# Nanobody variants against a staphylococcal acetyltransferase

An exposed beta strand poses a two-part chemical problem. Its backbone offers hydrogen bonds that almost any sequence could supply, but a partner that lies alongside must also accommodate its side chains. On this acetyltransferase from Staphylococcaceae, the strand sits near the N-terminus and carries a mix of aromatic, aliphatic and polar residues.

Target sequence: MLPDSTIYVYYADNQIIGFAGLYEQYIAGIFITDNYRNKGRGRLILERLKTDYSVLNLHVYEKNEGATRFYTKHHFEIRSKEFEEATQEYEYLMEWSSN

Starting nanobody (VHH): QVQLQESGGGLVQPGSSLRLSCAASGFTPSVDSMHWVRQAPGKGPEWVSSINLYSGDTNYATSVKGRFSISRDNPSKTLYLQMNSLRPEDSAVYYCAAREVIGSPDLIIIKFYRGQGTQVTVSS

Co-folded model of the target and the binder:
Amino acid sequence: MLPDSTIYVYYADNQIIGFAGLYEQYIAGIFITDNYRNKGRGRLILERLKTDYSVLNLHVYEKNEGATRFYTKHHFEIRSKEFEEATQEYEYLMEWSSN
Amino acid sequence: QVQLQESGGGLVQPGSSLRLSCAASGFTPSVDSMHWVRQAPGKGPEWVSSINLYSGDTNYATSVKGRFSISRDNPSKTLYLQMNSLRPEDSAVYYCAAREVIGSPDLIIIKFYRGQGTQVTVSS
């Protein structure tokens, strides 16, 4: 099965500094290189995604409290807690919607 | 909204030919290529062929080179895949896909759209 997908590629100083990969509204991955000149780029990525989407979903490992706090601060809410067989870890499904 | 609809699949014997069609609508100038991708039961998706909508350049997976031909009718906006010398291993659901590339100085967005697929079965 091939879902629709979107790849955001971010540039600074003619270099790739990060990317975000989505399947429809699901954020499959979001990465930014550590670059002290570009503080807050994680917020900018989320702000752009919120401009382009009315709903966004993602998973965060339960033990990753920093990520949970970050997404909660950016108005994502925990919808469910799920066990992932491949990693043997629990994950939160988190969701943001424009209203 | 980009919409893609495949047709032309069916059940054929080995060595036969078949032409798939993909009706396309909702394209913006940022849609720069179209593709055929197939998925056989129990296997992952396999890229088959692509065409660049601006240059006309075509590319093919090694498994289909010399047998398959991708083309597009610009007036009708229809994508085709001519499949010749079909083999049982070509049996799959075939998907039409489009790539949209939206660029700016700080950000490139790449979107892939696909249709619902059309079944091709090659069996004696």

All structures and binding outcomes here are computational estimates, and none has been measured. Residues are numbered sequentially along each chain, without an antibody numbering scheme.

The starting nanobody lays its CDR3 loop along the strand. Its Asp106, Ile108, Ile110 and Phe112 form backbone hydrogen bonds with target Tyr11, Val9, Ile7 and Ser5, respectively. Each trial makes a mutation in the best design so far, called the reference.

Trial 1. F112L replaces binder Phe112, whose backbone pairs with target Ser5. Predicted binding is essentially unaffected, and the starting design remains the reference. Leucine makes the same hydrogen bond, which suggests that the pairing does not need an aromatic ring here.

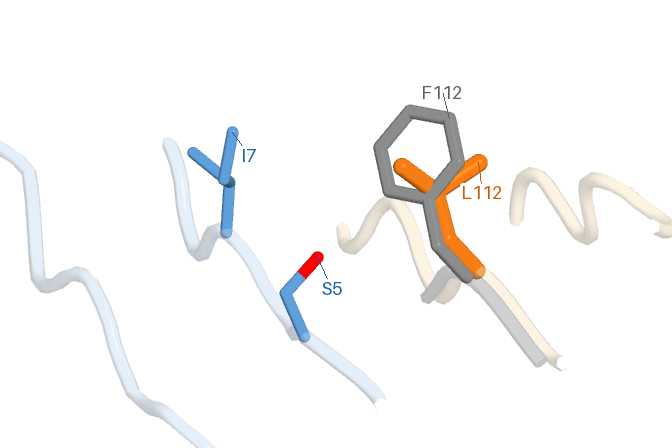
F112L, with the old side chain in gray, the new one in orange, and target Ser5 and Ile7 in blue. Here and below, any dashes link polar atoms that lie close in one sampled model; the discussion ignores those that don't recur across predictions.

Trial 2. L107E puts an acid in place of binder Leu107, which rests against target Tyr8, Tyr10 and Arg48. The mutation leaves the predicted hold looser than that of the reference, and the variant has no reliable placement on the target. Even with an arginine nearby, a carboxylate is probably a poor substitute for hydrocarbon against tyrosine rings.

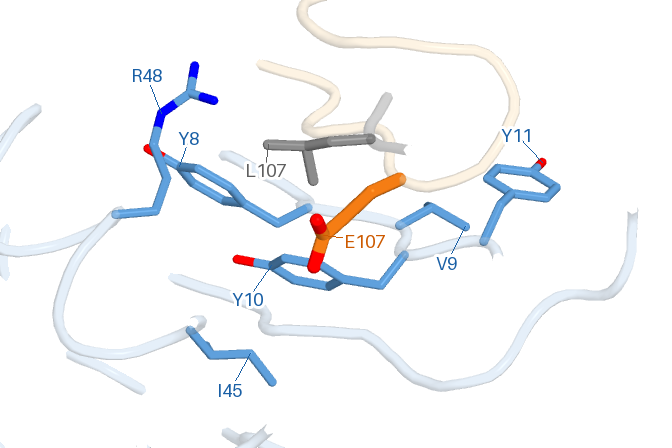
L107E laid onto the reference pose, near target Tyr8, Tyr10 and Arg48.

Trial 3. I109D changes binder Ile109, which touches target Tyr8. Modelled engagement of the target wanes, and the isoleucine stays. No trustworthy bound arrangement emerges, but a likely cost is stripping water from a charged group to fit it beside an aromatic ring.

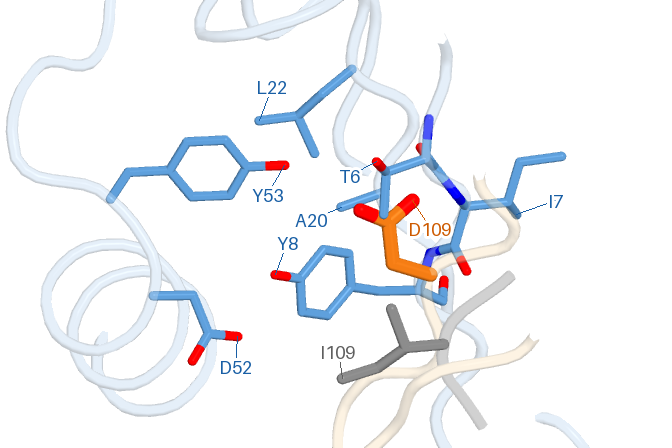
I109D overlaid on the reference pose, with target residues including Thr6, Tyr8 and Asp52.

Trial 4. K111R exchanges one positive side chain for another at binder Lys111, which contacts target Thr6. Predicted binding improves greatly, and this variant becomes the reference. Arg111 keeps the Thr6 contact, reaches target Pro3 and forms a salt bridge with target Asp52, although it also approaches the like charge of target Arg48. Nearby, binder Phe112 gains a backbone hydrogen bond with target Asp4, and binder Tyr113 settles against target Met1 and Leu2. The broad guanidinium group may help seat this whole end of the loop.

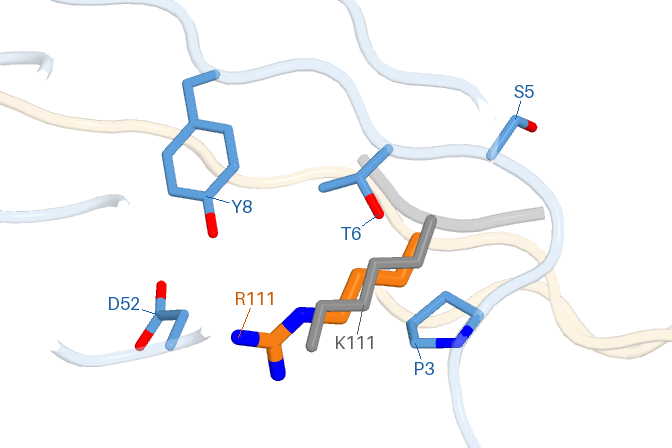
K111R beside target Pro3, Thr6, Tyr8 and Asp52.

Trial 5. L107V shortens the binder leucine that lies against target Tyr8, Tyr10 and Arg48. This loosens the computed hold, so the mutation is dropped. Valine still touches both tyrosines but no longer reaches Arg48, suggesting that the position needs bulk as well as nonpolar character.

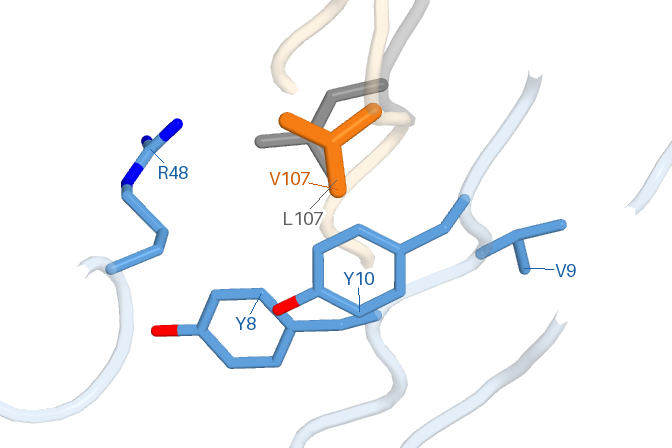
L107V with target Tyr8, Val9, Tyr10 and Arg48.

Trial 6. R111H replaces binder Arg111, which touches target Pro3 and Thr6 and pairs with Asp52. Predicted engagement falls sharply, and arginine is retained. The variant cannot be placed with confidence. Histidine is shorter and mostly uncharged at neutral pH, so it probably supplies neither the reach nor the charge of arginine.

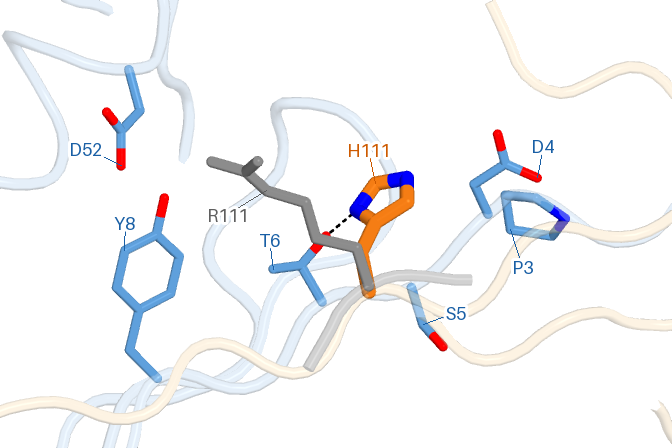
R111H near target Pro3, Thr6 and Asp52.

Trial 7. Y113D alters binder Tyr113, which lies across target Met1, Leu2 and Pro3. Binding is predicted to suffer badly, and the reference stands. There is no dependable structure to inspect, but a small, charged aspartate seems ill suited to covering this largely nonpolar stretch.

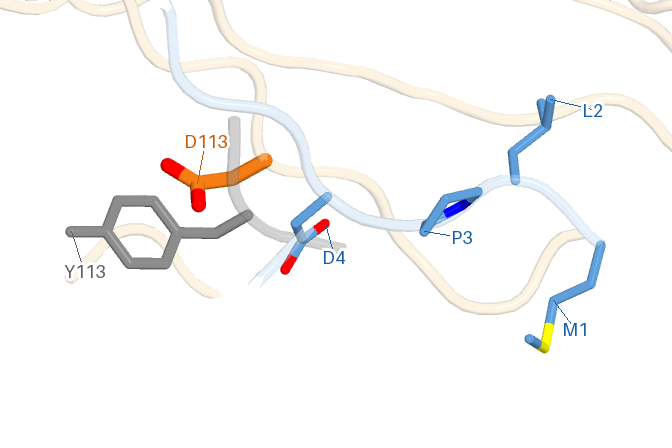
Y113D with target Met1, Leu2, Pro3 and Asp4.

Trial 8. L107S puts a small polar residue where binder Leu107 meets target Tyr8, Tyr10 and Arg48. The expected hold is far looser than that of the reference, so leucine stays. How the variant would sit is uncertain. Serine presumably gives up most of the nonpolar surface that even valine could offer the tyrosines.

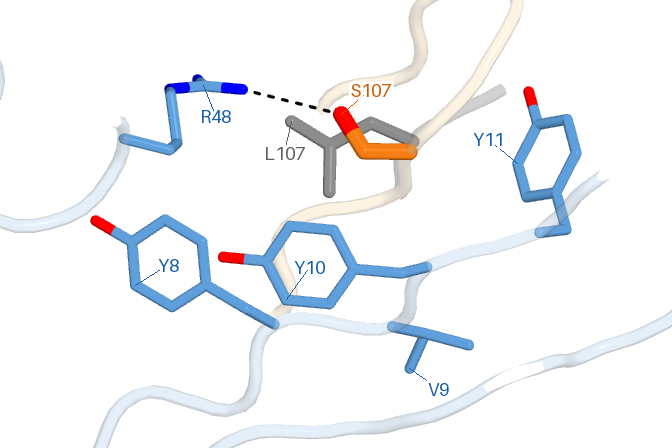
L107S beside target Tyr8, Tyr10 and Arg48.

Trial 9. D106N removes the charge from binder Asp106, whose backbone bonds with target Tyr11. Modelled engagement intensifies, and D106N joins K111R in the reference. Asparagine makes the same backbone bond, so the contacts do not explain the gain. One possibility is that a neutral amide is easier to accommodate at the edge of the interface.

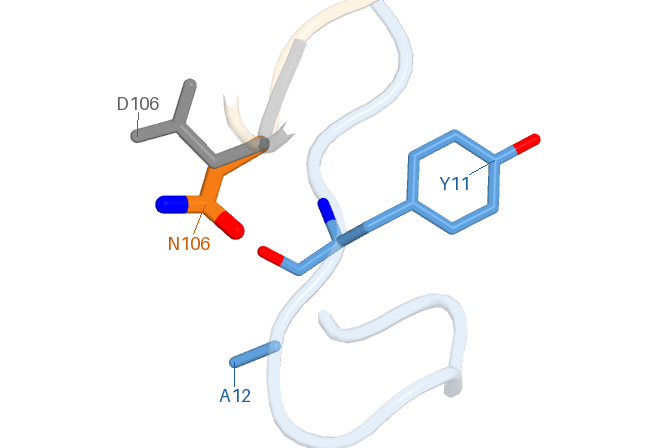
D106N next to target Tyr11 and Ala12.

Trial 10. I109Q swaps binder Ile109, which leans on target Tyr8, for a neutral polar residue. Predicted binding suffers, and the mutation is set aside. Glutamine still touches Tyr8, but binder Gln1 and Val2 lose their hydrogen bonds to the backbone of target Met1. Isoleucine may suit the ring and the strand geometry better, though the link to those distant losses is unclear.

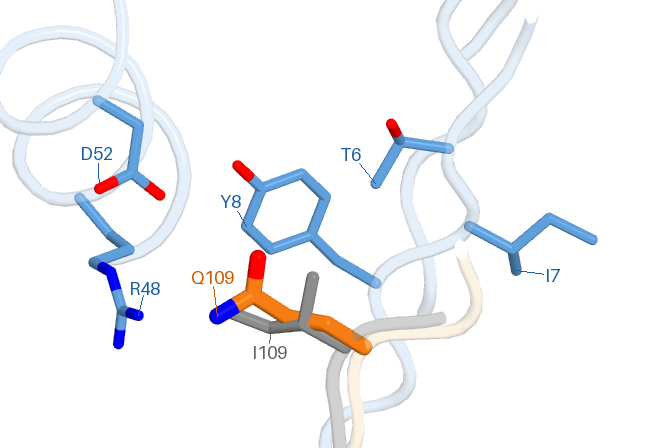
I109Q among target Thr6, Tyr8, Arg48 and Asp52.

Trial 11. L107I moves the branch point of binder Leu107, the neighbor of target Tyr8, Tyr10 and Arg48. It leaves the computed hold about as it was, and the reference keeps leucine. Isoleucine contacts Tyr10 and Arg48 but misses Tyr8. Given the other substitutions here, sufficient hydrophobic bulk appears to matter more than exact shape.

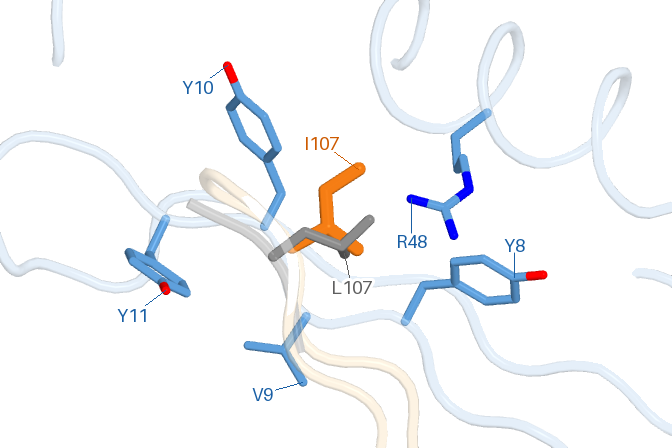
L107I with target Tyr8, Tyr10 and Arg48.

Trial 12. S104E places an acid at binder Ser104, which has no consistent contact with the target. Predicted engagement strengthens, and the mutation is carried forward with D106N/K111R. Glu104 forms a salt bridge with target Arg48. The likely benefit is a new charge pair made without sacrificing a residue that packs against the strand.

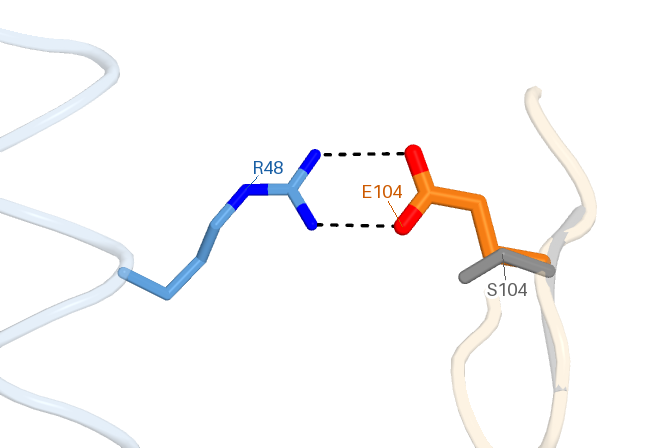
S104E and target Arg48.

Trial 13. I109D is now made in the S104E/D106N/K111R reference, where binder Ile109 still touches target Tyr8. Computed binding suffers severely, and isoleucine is kept. Again the variant has no reliable bound position. The gains elsewhere apparently cannot offset a charge at this packing site.

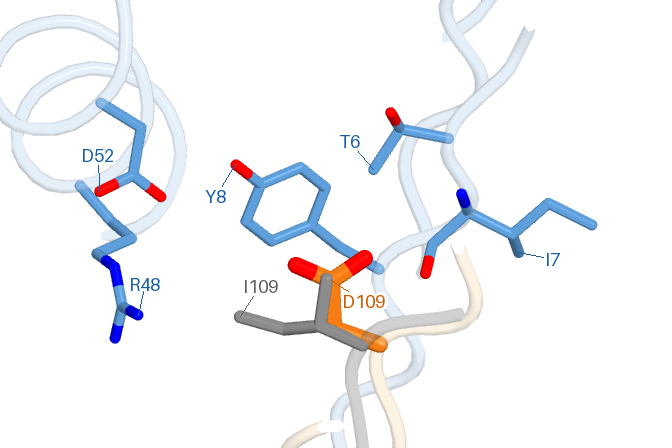
I109D laid onto the reference pose, near target Thr6, Tyr8, Arg48 and Asp52.

Trial 14. R111K restores lysine at binder Arg111, which in this reference touches target Pro3 and Thr6 without the earlier Asp52 salt bridge. The predicted hold loosens, so arginine remains. Lysine keeps only Thr6, while binder Phe112 loses its backbone bond to target Asp4 and binder Tyr113 slips off Pro3. Binder Arg114 gains a contact with target Leu2 and a backbone hydrogen bond to Asp4. Since the charge is unchanged, arginine's advantage probably lies in its shape and reach.

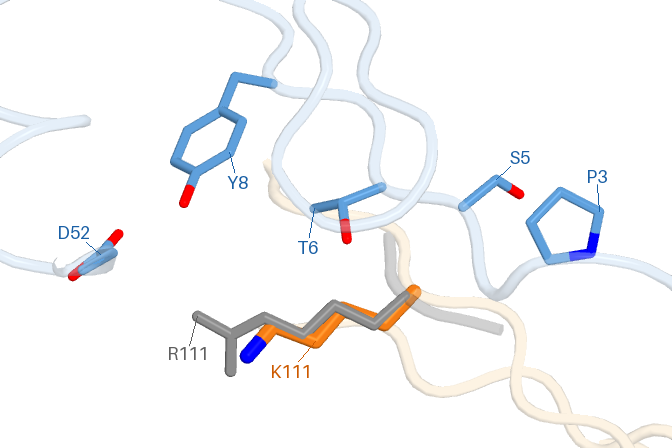
R111K beside target Pro3, Thr6 and Asp52.

Trial 15. F112H puts a more polar ring at binder Phe112, whose backbone now pairs with target Asp4 and Ser5. Modelled engagement wanes, and the reference is unchanged. His112 keeps only the Ser5 bond. Binder Arg111 and Tyr113 both lose contact with target Pro3, and binder Arg114 shifts its packing from target Asp4 to Leu2. Leucine was tolerated here in the starting design, so a hydrophobic side chain may help position this segment.

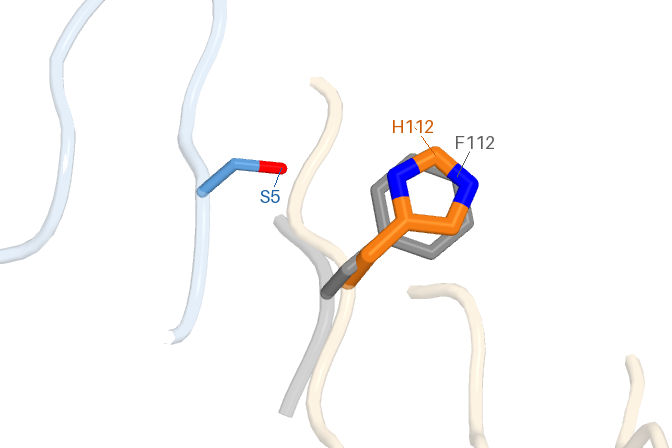
F112H next to target Ser5.

Trial 16. R111G removes the side chain of binder Arg111, which rests on target Pro3 and Thr6. Predicted binding deteriorates greatly, and the mutation is not kept. No convincing bound arrangement is found. Glycine offers no side chain for packing, and its flexibility probably makes the strand harder to hold in place.

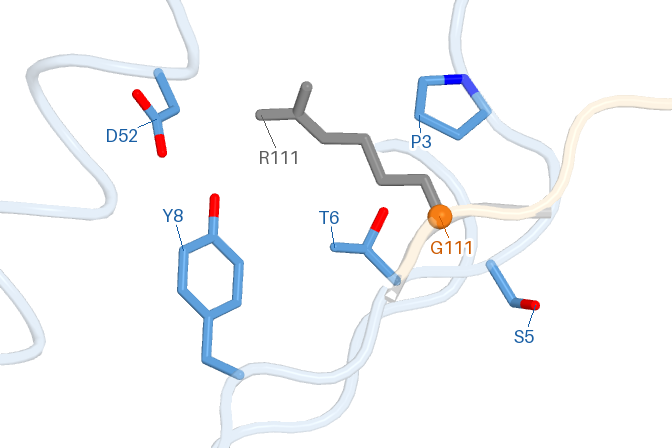
R111G overlaid on the reference pose, with target Pro3, Thr6 and Asp52.

The best design of the series is S104E/D106N/K111R. It is predicted to bind far better than the starting nanobody, and its interface is modelled with moderate confidence.

Final sequence: QVQLQESGGGLVQPGSSLRLSCAASGFTPSVDSMHWVRQAPGKGPEWVSSINLYSGDTNYATSVKGRFSISRDNPSKTLYLQMNSLRPEDSAVYYCAAREVIGEPNLIIIRFYRGQGTQVTVSS

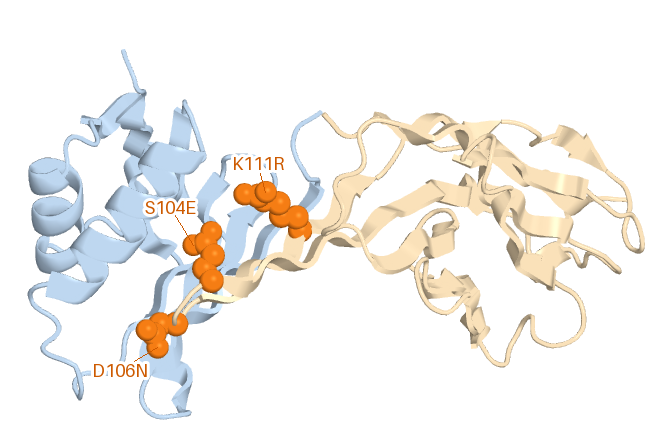
The whole final complex, with the target in pale blue, the binder in pale orange and the side chains that differ from the start as orange spheres.

The predictions favor a binder that pairs its CDR3 with the target strand from Asp4 to Tyr11, using the backbones of binder positions 106, 108, 110 and 112. Side chains still matter along this row: asparagine is preferred to aspartate at 106, and a hydrophobic residue looks safer than histidine at 112. Binder Ile108 and Ile110 were not varied, so their preferences are unknown.

The alternating binder positions supply much of the packing. The models favor leucine or isoleucine at 107 and isoleucine at 109, against the target's Tyr8 and Tyr10 patch. They favor arginine at 111 over target Pro3 and Thr6, and tyrosine at 113 across the target's first three residues. Beyond the paired strand, glutamate at binder position 104 complements target Arg48.

The changes to avoid, by these predictions, are acids at binder positions 107, 109 and 113, smaller side chains at 107 or 111, and polar replacements for the hydrophobic residues facing the tyrosines. Added negative charge fares best at the rim, where it can reach a partner while the nonpolar packing stays in place.